# Side-chain substitutions in a minibinder to an Acidobacteriota DinB-like protein

The target was a DinB-like domain-containing protein from an Acidobacteriota bacterium, represented by this sequence: MKRILATIAAVIFLGTCACHAQDGNPVSAQLKGSWANIRDLLTKMADKMPDENYRFKPTPELQDFGQRMAHVITFSMRACSQVKGEQKNLSFSATPTKAEVAAAMKQANDECDSVFNSLTDADLQKMINAGRGGQRSEFALLEGLVLEHSQEVYGYSAVYLRLKGIVPPSSERNER

The starting design was a three-helix minibinder of 63 residues: MFDFDEFFGDDYKKYMKKALKEYKIIKKAYKEKFGDGENSKDLEEDLKYFMRFYFRFMRFFDR

Folding the sequences together gives this model.
Amino acid sequence: MKRILATIAAVIFLGTCACHAQDGNPVSAQLKGSWANIRDLLTKMADKMPDENYRFKPTPELQDFGQRMAHVITFSMRACSQVKGEQKNLSFSATPTKAEVAAAMKQANDECDSVFNSLTDADLQKMINAGRGGQRSEFALLEGLVLEHSQEVYGYSAVYLRLKGIVPPSSERNER
Amino acid sequence: MFDFDEFFGDDYKKYMKKALKEYKIIKKAYKEKFGDGENSKDLEEDLKYFMRFYFRFMRFFDR
């Protein structure tokens, strides 16, 4: 009786922890959490940069801040719409303003929220027509073109903020 | 100049080379303005986002 009870308790306890940590769609849950984090960081970053600094470049050969934001927004909108079987592309002026970026970022964030919020692990191996990009897995579109690309652009653009004397959202105590 | 098809297609190594070059230019501009002292910790914090992208992308698409 003691060995059976201890075995049952250990199995139930481990199974309970595993179920909550690994419940159904563990990869999709991780991707969703990563999206929420980088989405919020990019949104705060775009809000923290004053409109007059949207033309700022560290050097002449680089994109300006507004172009950095437009680039990440365009990639996320296109990738998330393609996962839904659509072909949505946002357009920007050559010199994207803060207002233009804010409006487009909301649209791209809403599009990607709808994808990540309903994502399952079974969906990730589904092959998607990425247009000129050919056939790609849903995982490759979301992990590569949305999540990792957003981190790339955030990494560049955080330095733009610092060069203008602005603390990036990821360095704030209360950003979490 | 980054292109959606270049980023994802068979030219991913070309994309990554451009990304690393652009990153080095940004890093150089930061260090020229602020030097290597206490402000280098701020640059290192920002670098974690680019480095996570770079190494994860290389592992995912490298054979």

The site on the target was mostly helical. It included a hydrophobic patch around F75, L141 and L145, bordered by R78 and the strand residue R136, and continued along the helical surface from E148 to L163, beside a loop carrying L62. All structures and outcomes described here were predicted by modelling, and none was checked by experiment. Each mutant was built from, and compared with, the best design up to that point, called the baseline.

## Helix 2 and the target loop around L62

The first mutant, I26A, shortened a helix 2 side chain that lay against target residues L62, Y156, V159 and Y160. It scored far below the starting design, and no reliable bound arrangement was predicted. Alanine was probably too small to fill the hydrophobic space between the target's loop and helix.

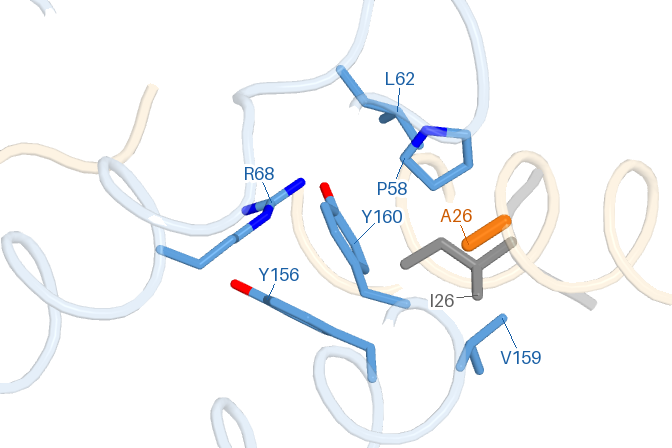
I26A, with the old side chain in gray, the new one in orange and target residues, including L62, Y156, V159 and Y160, in blue. Dashes in these pictures mark polar contacts in a single prediction; the text counts only contacts that most of the models share.

The neighboring binder residue, which touched target T59, E61 and L62, was changed by I25L. Predicted binding was essentially unchanged, and the baseline stood. Leucine retained only L62, suggesting that contact with the two polar loop residues mattered little.

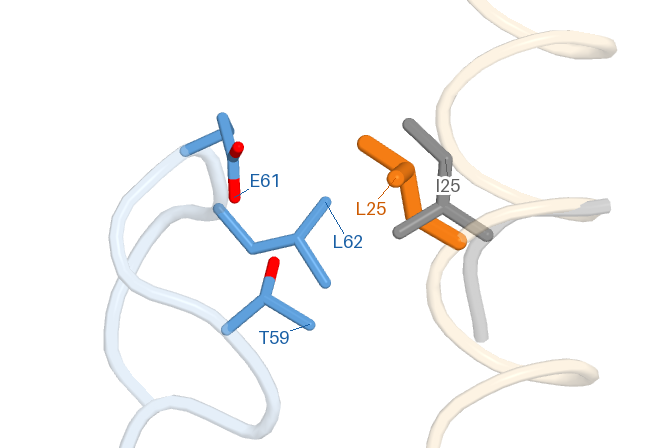
I25L beside target residues T59, E61 and L62.

## Helix 1 and its hydrophobic patch, with partners in helices 2 and 3

In helix 1, F7L replaced a ring resting on target F75, G144, L145 and H149. The mutant ranked higher and became the baseline. Leucine kept these contacts except G144, so aromaticity appeared unnecessary, and the smaller hydrophobic side chain may have fitted more comfortably.

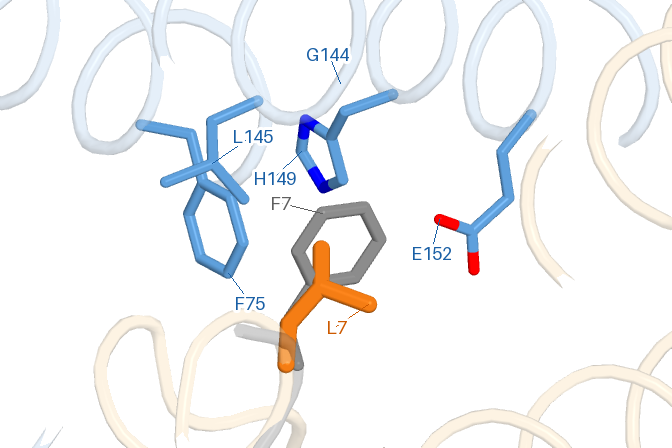
F7L with target residues F75, G144, L145 and H149.

F8L was then combined with A29V. Binder F8 contacted target A130, R136, A140, L141 and L145, while A29, in helix 2, only grazed target P58, T59 and L163. Predicted binding improved, and both substitutions were carried forward. L8 preserved a backbone hydrogen bond to R136 and lay against G133, L141 and L145, while V29 made firmer contact with P58 and L163. A better hydrophobic fit at either position could have been responsible.

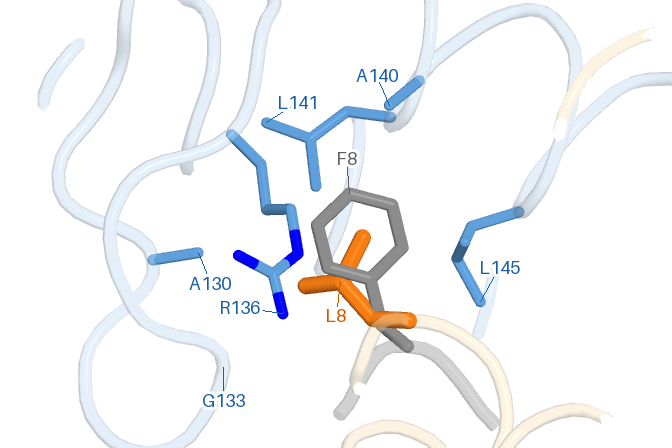
F8L among target residues A130, G133, R136, A140, L141 and L145.

The next mutant paired Y23F, at a helix 2 contact with target Y156, with F53Q, at a helix 3 ring lying across target E148, Q151 and E152. It ranked far lower and was dropped. F23 scarcely reached Y156, and Q53 kept only E148. Reduced surface coverage was a plausible cause, although the two effects could not be separated.

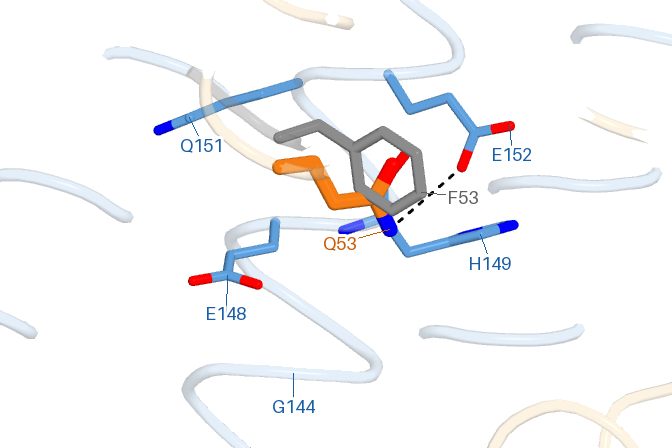
F53Q near target residues E148, Q151 and E152.

F4Y added a hydroxyl to a ring seated among target F75, R78, A79, L141 and L145, and L7F restored phenylalanine where leucine touched target L145 and H149. Together they scored far below the baseline. Y4 formed hydrogen bonds to Q82 and the A79 backbone but lost L141, while F7 gained F75 and G144 and lost H149. The earlier preference for leucine suggested that the reversion contributed, leaving the hydroxyl's own effect uncertain.

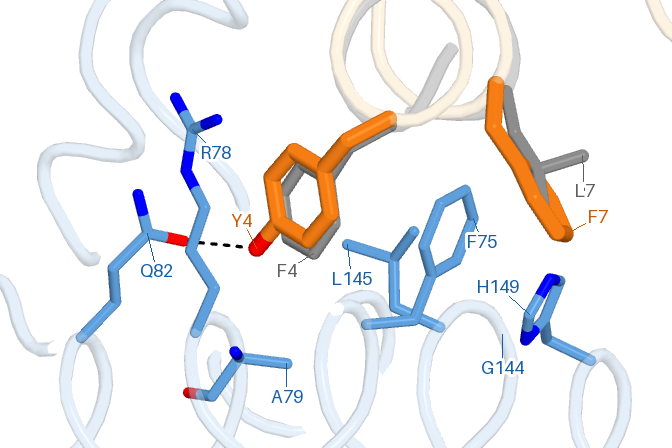
F4Y and L7F with target residues F75, R78, A79, Q82, L145 and H149.

## Helix 3 along the target surface from Q151 to R162

Binder Y49 spanned target I38, L41, Y154 and S170. With Y49S, predicted binding was greatly reduced. Serine touched only Q151, and the binder's Y15 also lost its hydrogen bond to target E152. A large ring was probably needed to cover this partly hydrophobic surface.

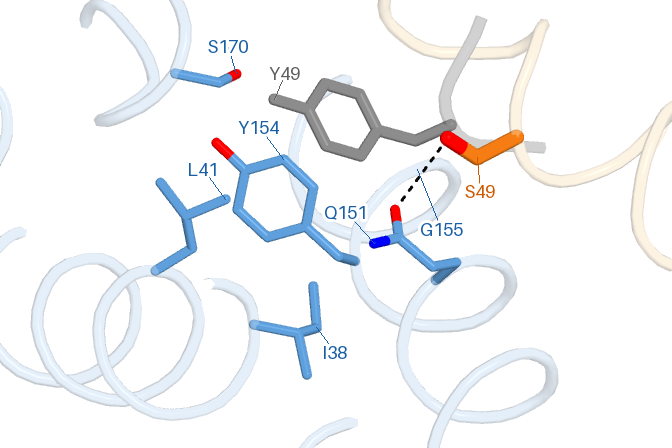
Y49S with target residues I38, L41, Q151, Y154 and S170.

D46M removed an aspartate that lay against target A158 and V159 and formed a salt bridge with R162. It was accompanied by F53Q, again replacing the ring over target E148, Q151 and E152. This mutant fell far below the baseline in rank. M46 contacted only G155, and Q53 hardly engaged the target. Losing the charge pair may have been costly, but F53Q had now appeared in two much lower-ranked mutants and could also have been responsible.

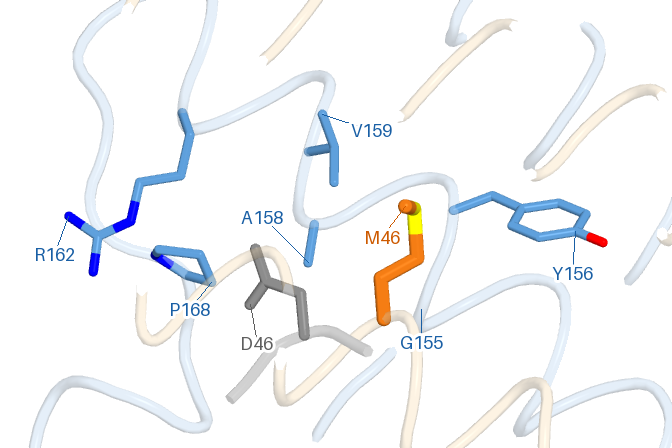
D46M near target residues G155, A158, V159 and R162.

E45K reversed a binder charge at the fringe of target R162, S170 and S171, while F50Y altered a ring touching target E152 and Y156. The pair scored far lower, and the binder shifted on the target. K45 had no persistent contact, and Y50 moved toward L41, Q151, Y154, G155 and S170, with a backbone hydrogen bond to E152. Either the added hydroxyl or a positive charge near R162 might have disfavored the original placement.

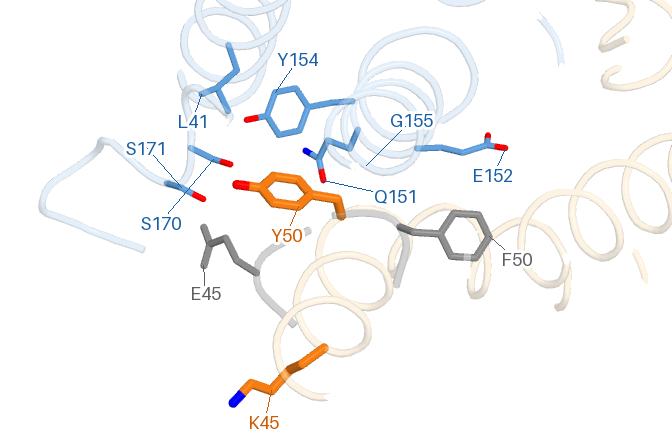
F50Y and E45K with target residues including L41, E152, Y154 and S170.

## The N terminus and the margins of the interface

Tyrosines were introduced by D5Y and E45Y. Binder D5 formed salt bridges with target R78 and R132, whereas E45 only brushed the target near R162. Predicted binding dropped sharply, again with a shifted binder. Neither tyrosine held a steady contact, and binder F4 left target F75 and R78. The salt bridges may have helped position helix 1, though a contribution from E45Y could not be excluded.

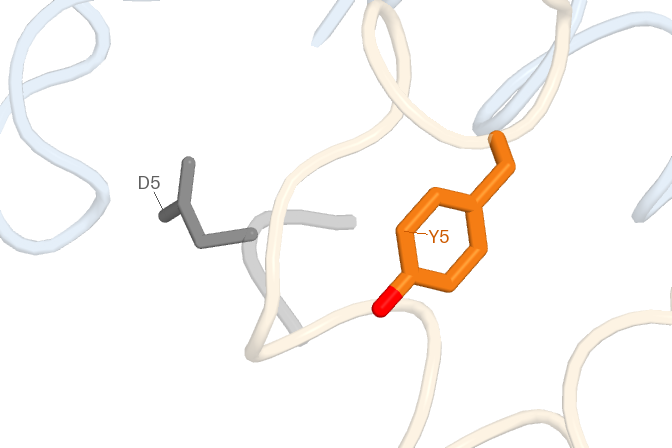
D5Y, with the old binder laid onto the new pose and no target residue close enough to be drawn.

F2D replaced an N-terminal ring touching target H71, and M16L changed a helix 2 residue with no sustained target contact. This mutant scored above the baseline and replaced it. D2 formed a salt bridge with target R78, and binder D3 gained a hydrogen bond to H71 and a contact with F75. L16 remained away from the target. Charge complementarity was a plausible explanation, but M16L might have helped within the binder.

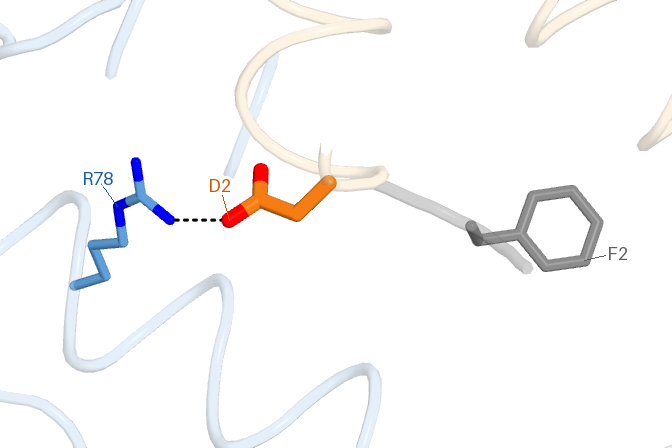
F2D beside target R78, with the old binder laid onto the new pose.

In helix 3, R52T shortened a side chain that only skimmed target E148 and Q151. The mutant ranked about level with the baseline and was not retained. Threonine was equally marginal, suggesting that the arginine had gained little from the nearby glutamate.

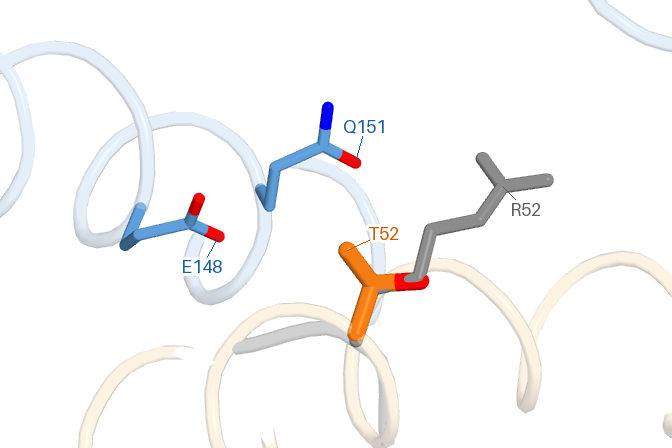
R52T near target residues E148 and Q151.

D42Y removed a helix 3 salt bridge to target R162. Predicted binding showed no clear change, so aspartate was kept. The tyrosine lay against R162 and E175, and this packing may have compensated for the missing charge pair, particularly with binder D46 still available to the arginine.

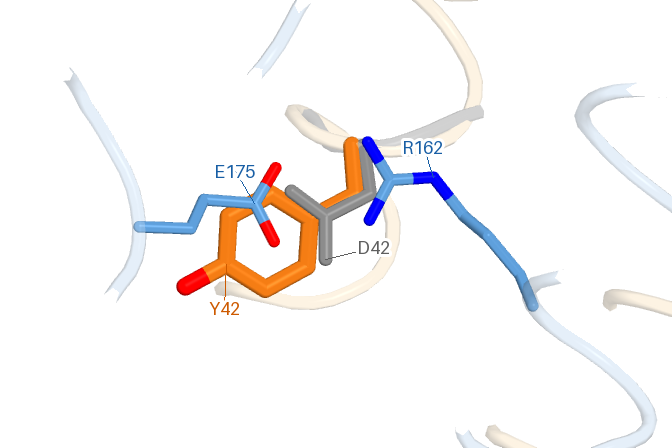
D42Y with target residues R162 and E175.

L8I altered the binder's contact with target R136, L141 and L145, and F57H changed a helix 3 ring resting on target G144. Their combined score was comparable to that of the baseline, which remained in place. I8 kept the backbone hydrogen bond to R136 and added A130 and A140. H57 hydrogen-bonded to target E148, but binder R56 lost its salt bridge to that residue. Both substitutions seemed tolerated, although opposing effects could have cancelled.

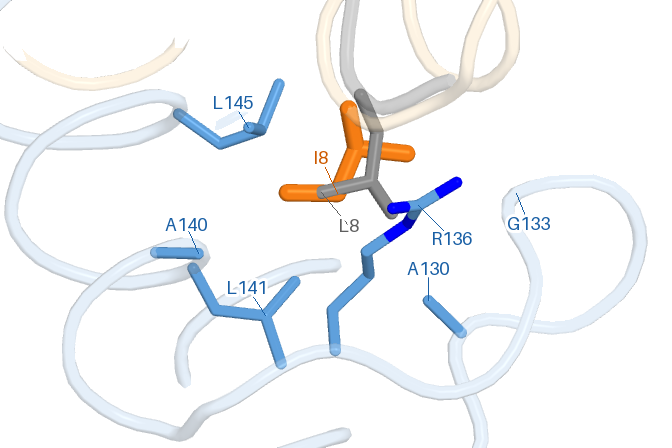
L8I among target residues A130, R136, A140, L141 and L145.

## The loop after helix 1 and contacts across the helices

G9P placed proline in the loop after helix 1, where glycine had only lightly touched target R136. The mutant ranked far lower. Although P9 packed against R136, binder L8 lost both its backbone hydrogen bond to that arginine and its contact with target L141. The loop probably required a conformation open to glycine but not to proline.

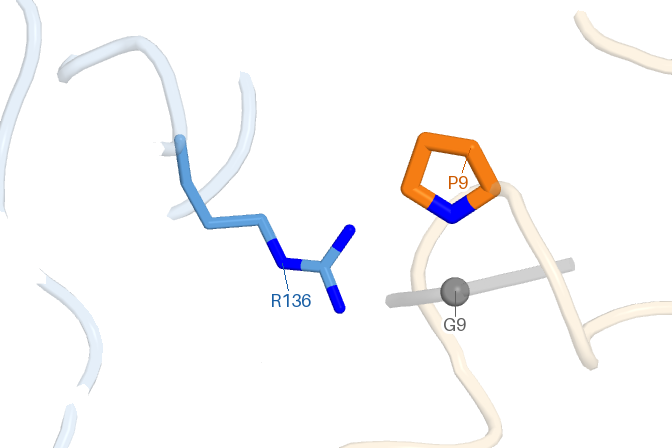
G9P beside target R136, with the old binder laid onto the new pose.

L43V changed a binder residue just within reach of target V159, and Y49M replaced the ring covering target I38, L41, Q151, Y154 and S170. A large reduction in predicted binding followed. V43 touched R162, while M49 retained only Q151 and Y154. Like serine, methionine failed to reach I38, L41 and S170, which supported a need for the broad ring, although L43V may have added to the loss.

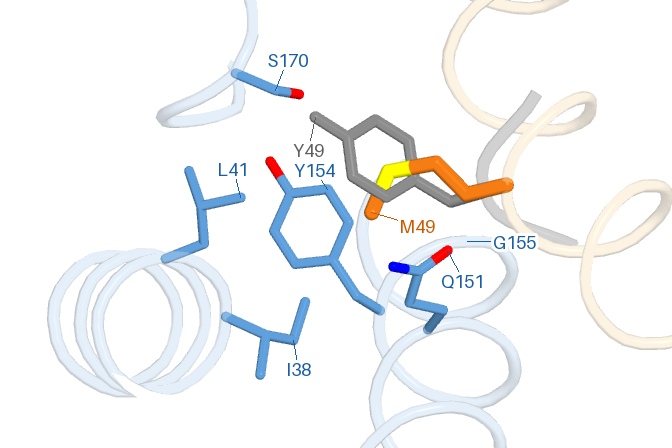
Y49M with target residues I38, L41, Q151, Y154 and S170.

F4E introduced a charge at the ring held by target F75, R78, A79, L141 and L145, and G9Y enlarged the loop residue near target R136. This combination scored far below the baseline. E4 exchanged all its packing for a hydrogen bond to H71. Y9 contacted G133, R136 and L145 and made a backbone hydrogen bond to R136. Vacating the hydrophobic patch was a likely cause, but so was the loss of glycine's flexibility.

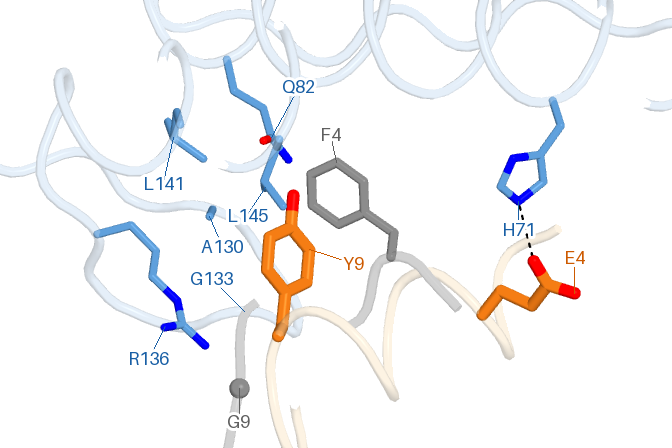
F4E and G9Y with target residues including H71, G133, R136 and L145, the old binder being laid onto the new pose.

M1R was paired with Y15E. Binder M1 was in slight contact with target R132, whereas Y15, in helix 2, hydrogen-bonded to target H149 and E152. Predicted binding was strongly reduced. R1 merely grazed H71, and E15 made no lasting contact. Losing the tyrosine's hydrogen bonds and bringing an acid near E152 offered a likely explanation, though M1R was not tested alone.

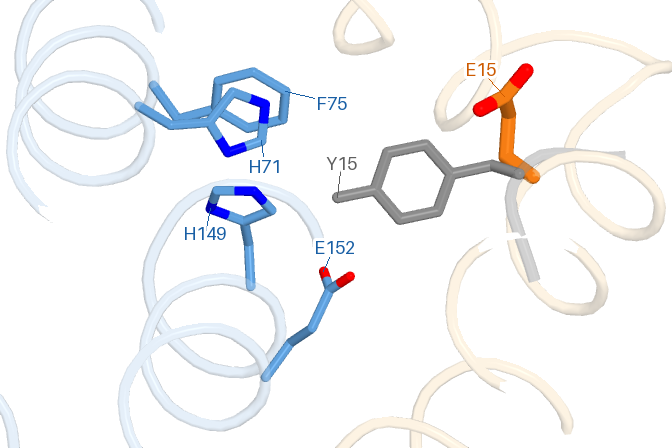
Y15E near target residues H71, F75, H149 and E152.

E22D shortened a helix 2 side chain that touched target L62 and Y156 and formed a salt bridge with R68. The ranking hardly moved, and glutamate was retained. Aspartate preserved these interactions, suggesting that either acid could reach the arginine.

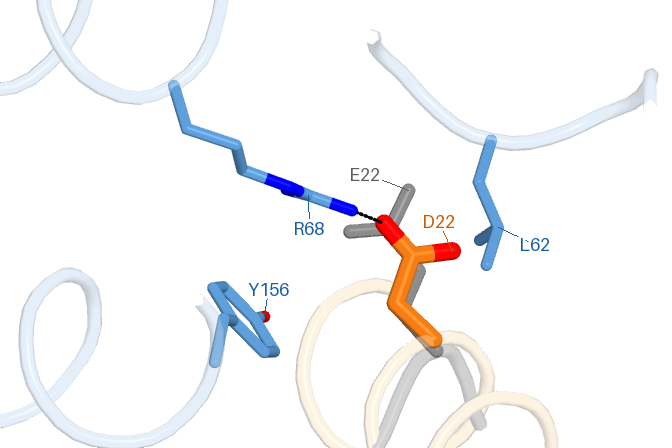
E22D with target residues L62, R68 and Y156.

## The interface as a whole

The best design carried F2D, F7L, F8L, M16L and A29V. It ranked far higher than the starting design, and its interface was predicted with confidence.

Its sequence was: MDDFDELLGDDYKKYLKKALKEYKIIKKVYKEKFGDGENSKDLEEDLKYFMRFYFRFMRFFDR

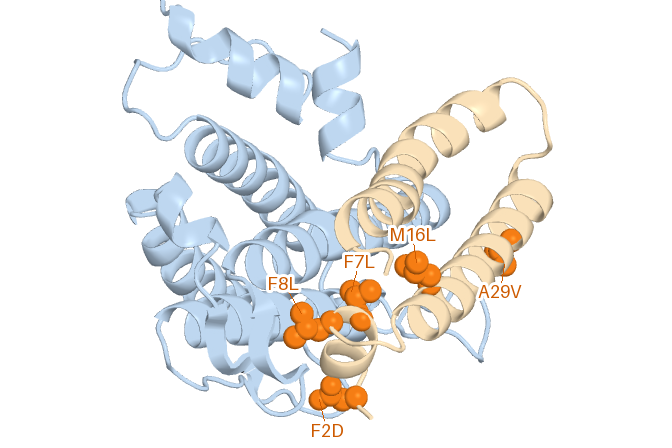
The final complex, with the target in pale blue, the binder in pale orange and the side chains that differ from the start as orange spheres.

The predictions favored hydrophobic coverage of several separate target patches. The clearest cases, each supported by a single substitution, were binder I26 against target L62, Y156, V159 and Y160, binder Y49 across target I38, L41 and Y154, and leucine over phenylalanine at binder position 7, beside target L145. Evidence from paired substitutions was less certain, but favored phenylalanine at binder positions 4, 50 and 53, leucine or isoleucine at 8, valine at 29, and a tyrosine at 15 able to hydrogen-bond to target H149 and E152.

Around these patches, the highest-ranked design placed acids opposite target arginines, with binder D2 and D5 facing R78, E22 facing R68 and D46 facing R162. Binder positions 25, 42 and 52 tolerated the alternatives tried, and position 22 accepted either acid. The predictions argued against shrinking binder I26 or Y49, putting polar side chains in place of the central rings, or stiffening the loop at G9, where glycine appeared to support the neighboring backbone hydrogen bond to target R136.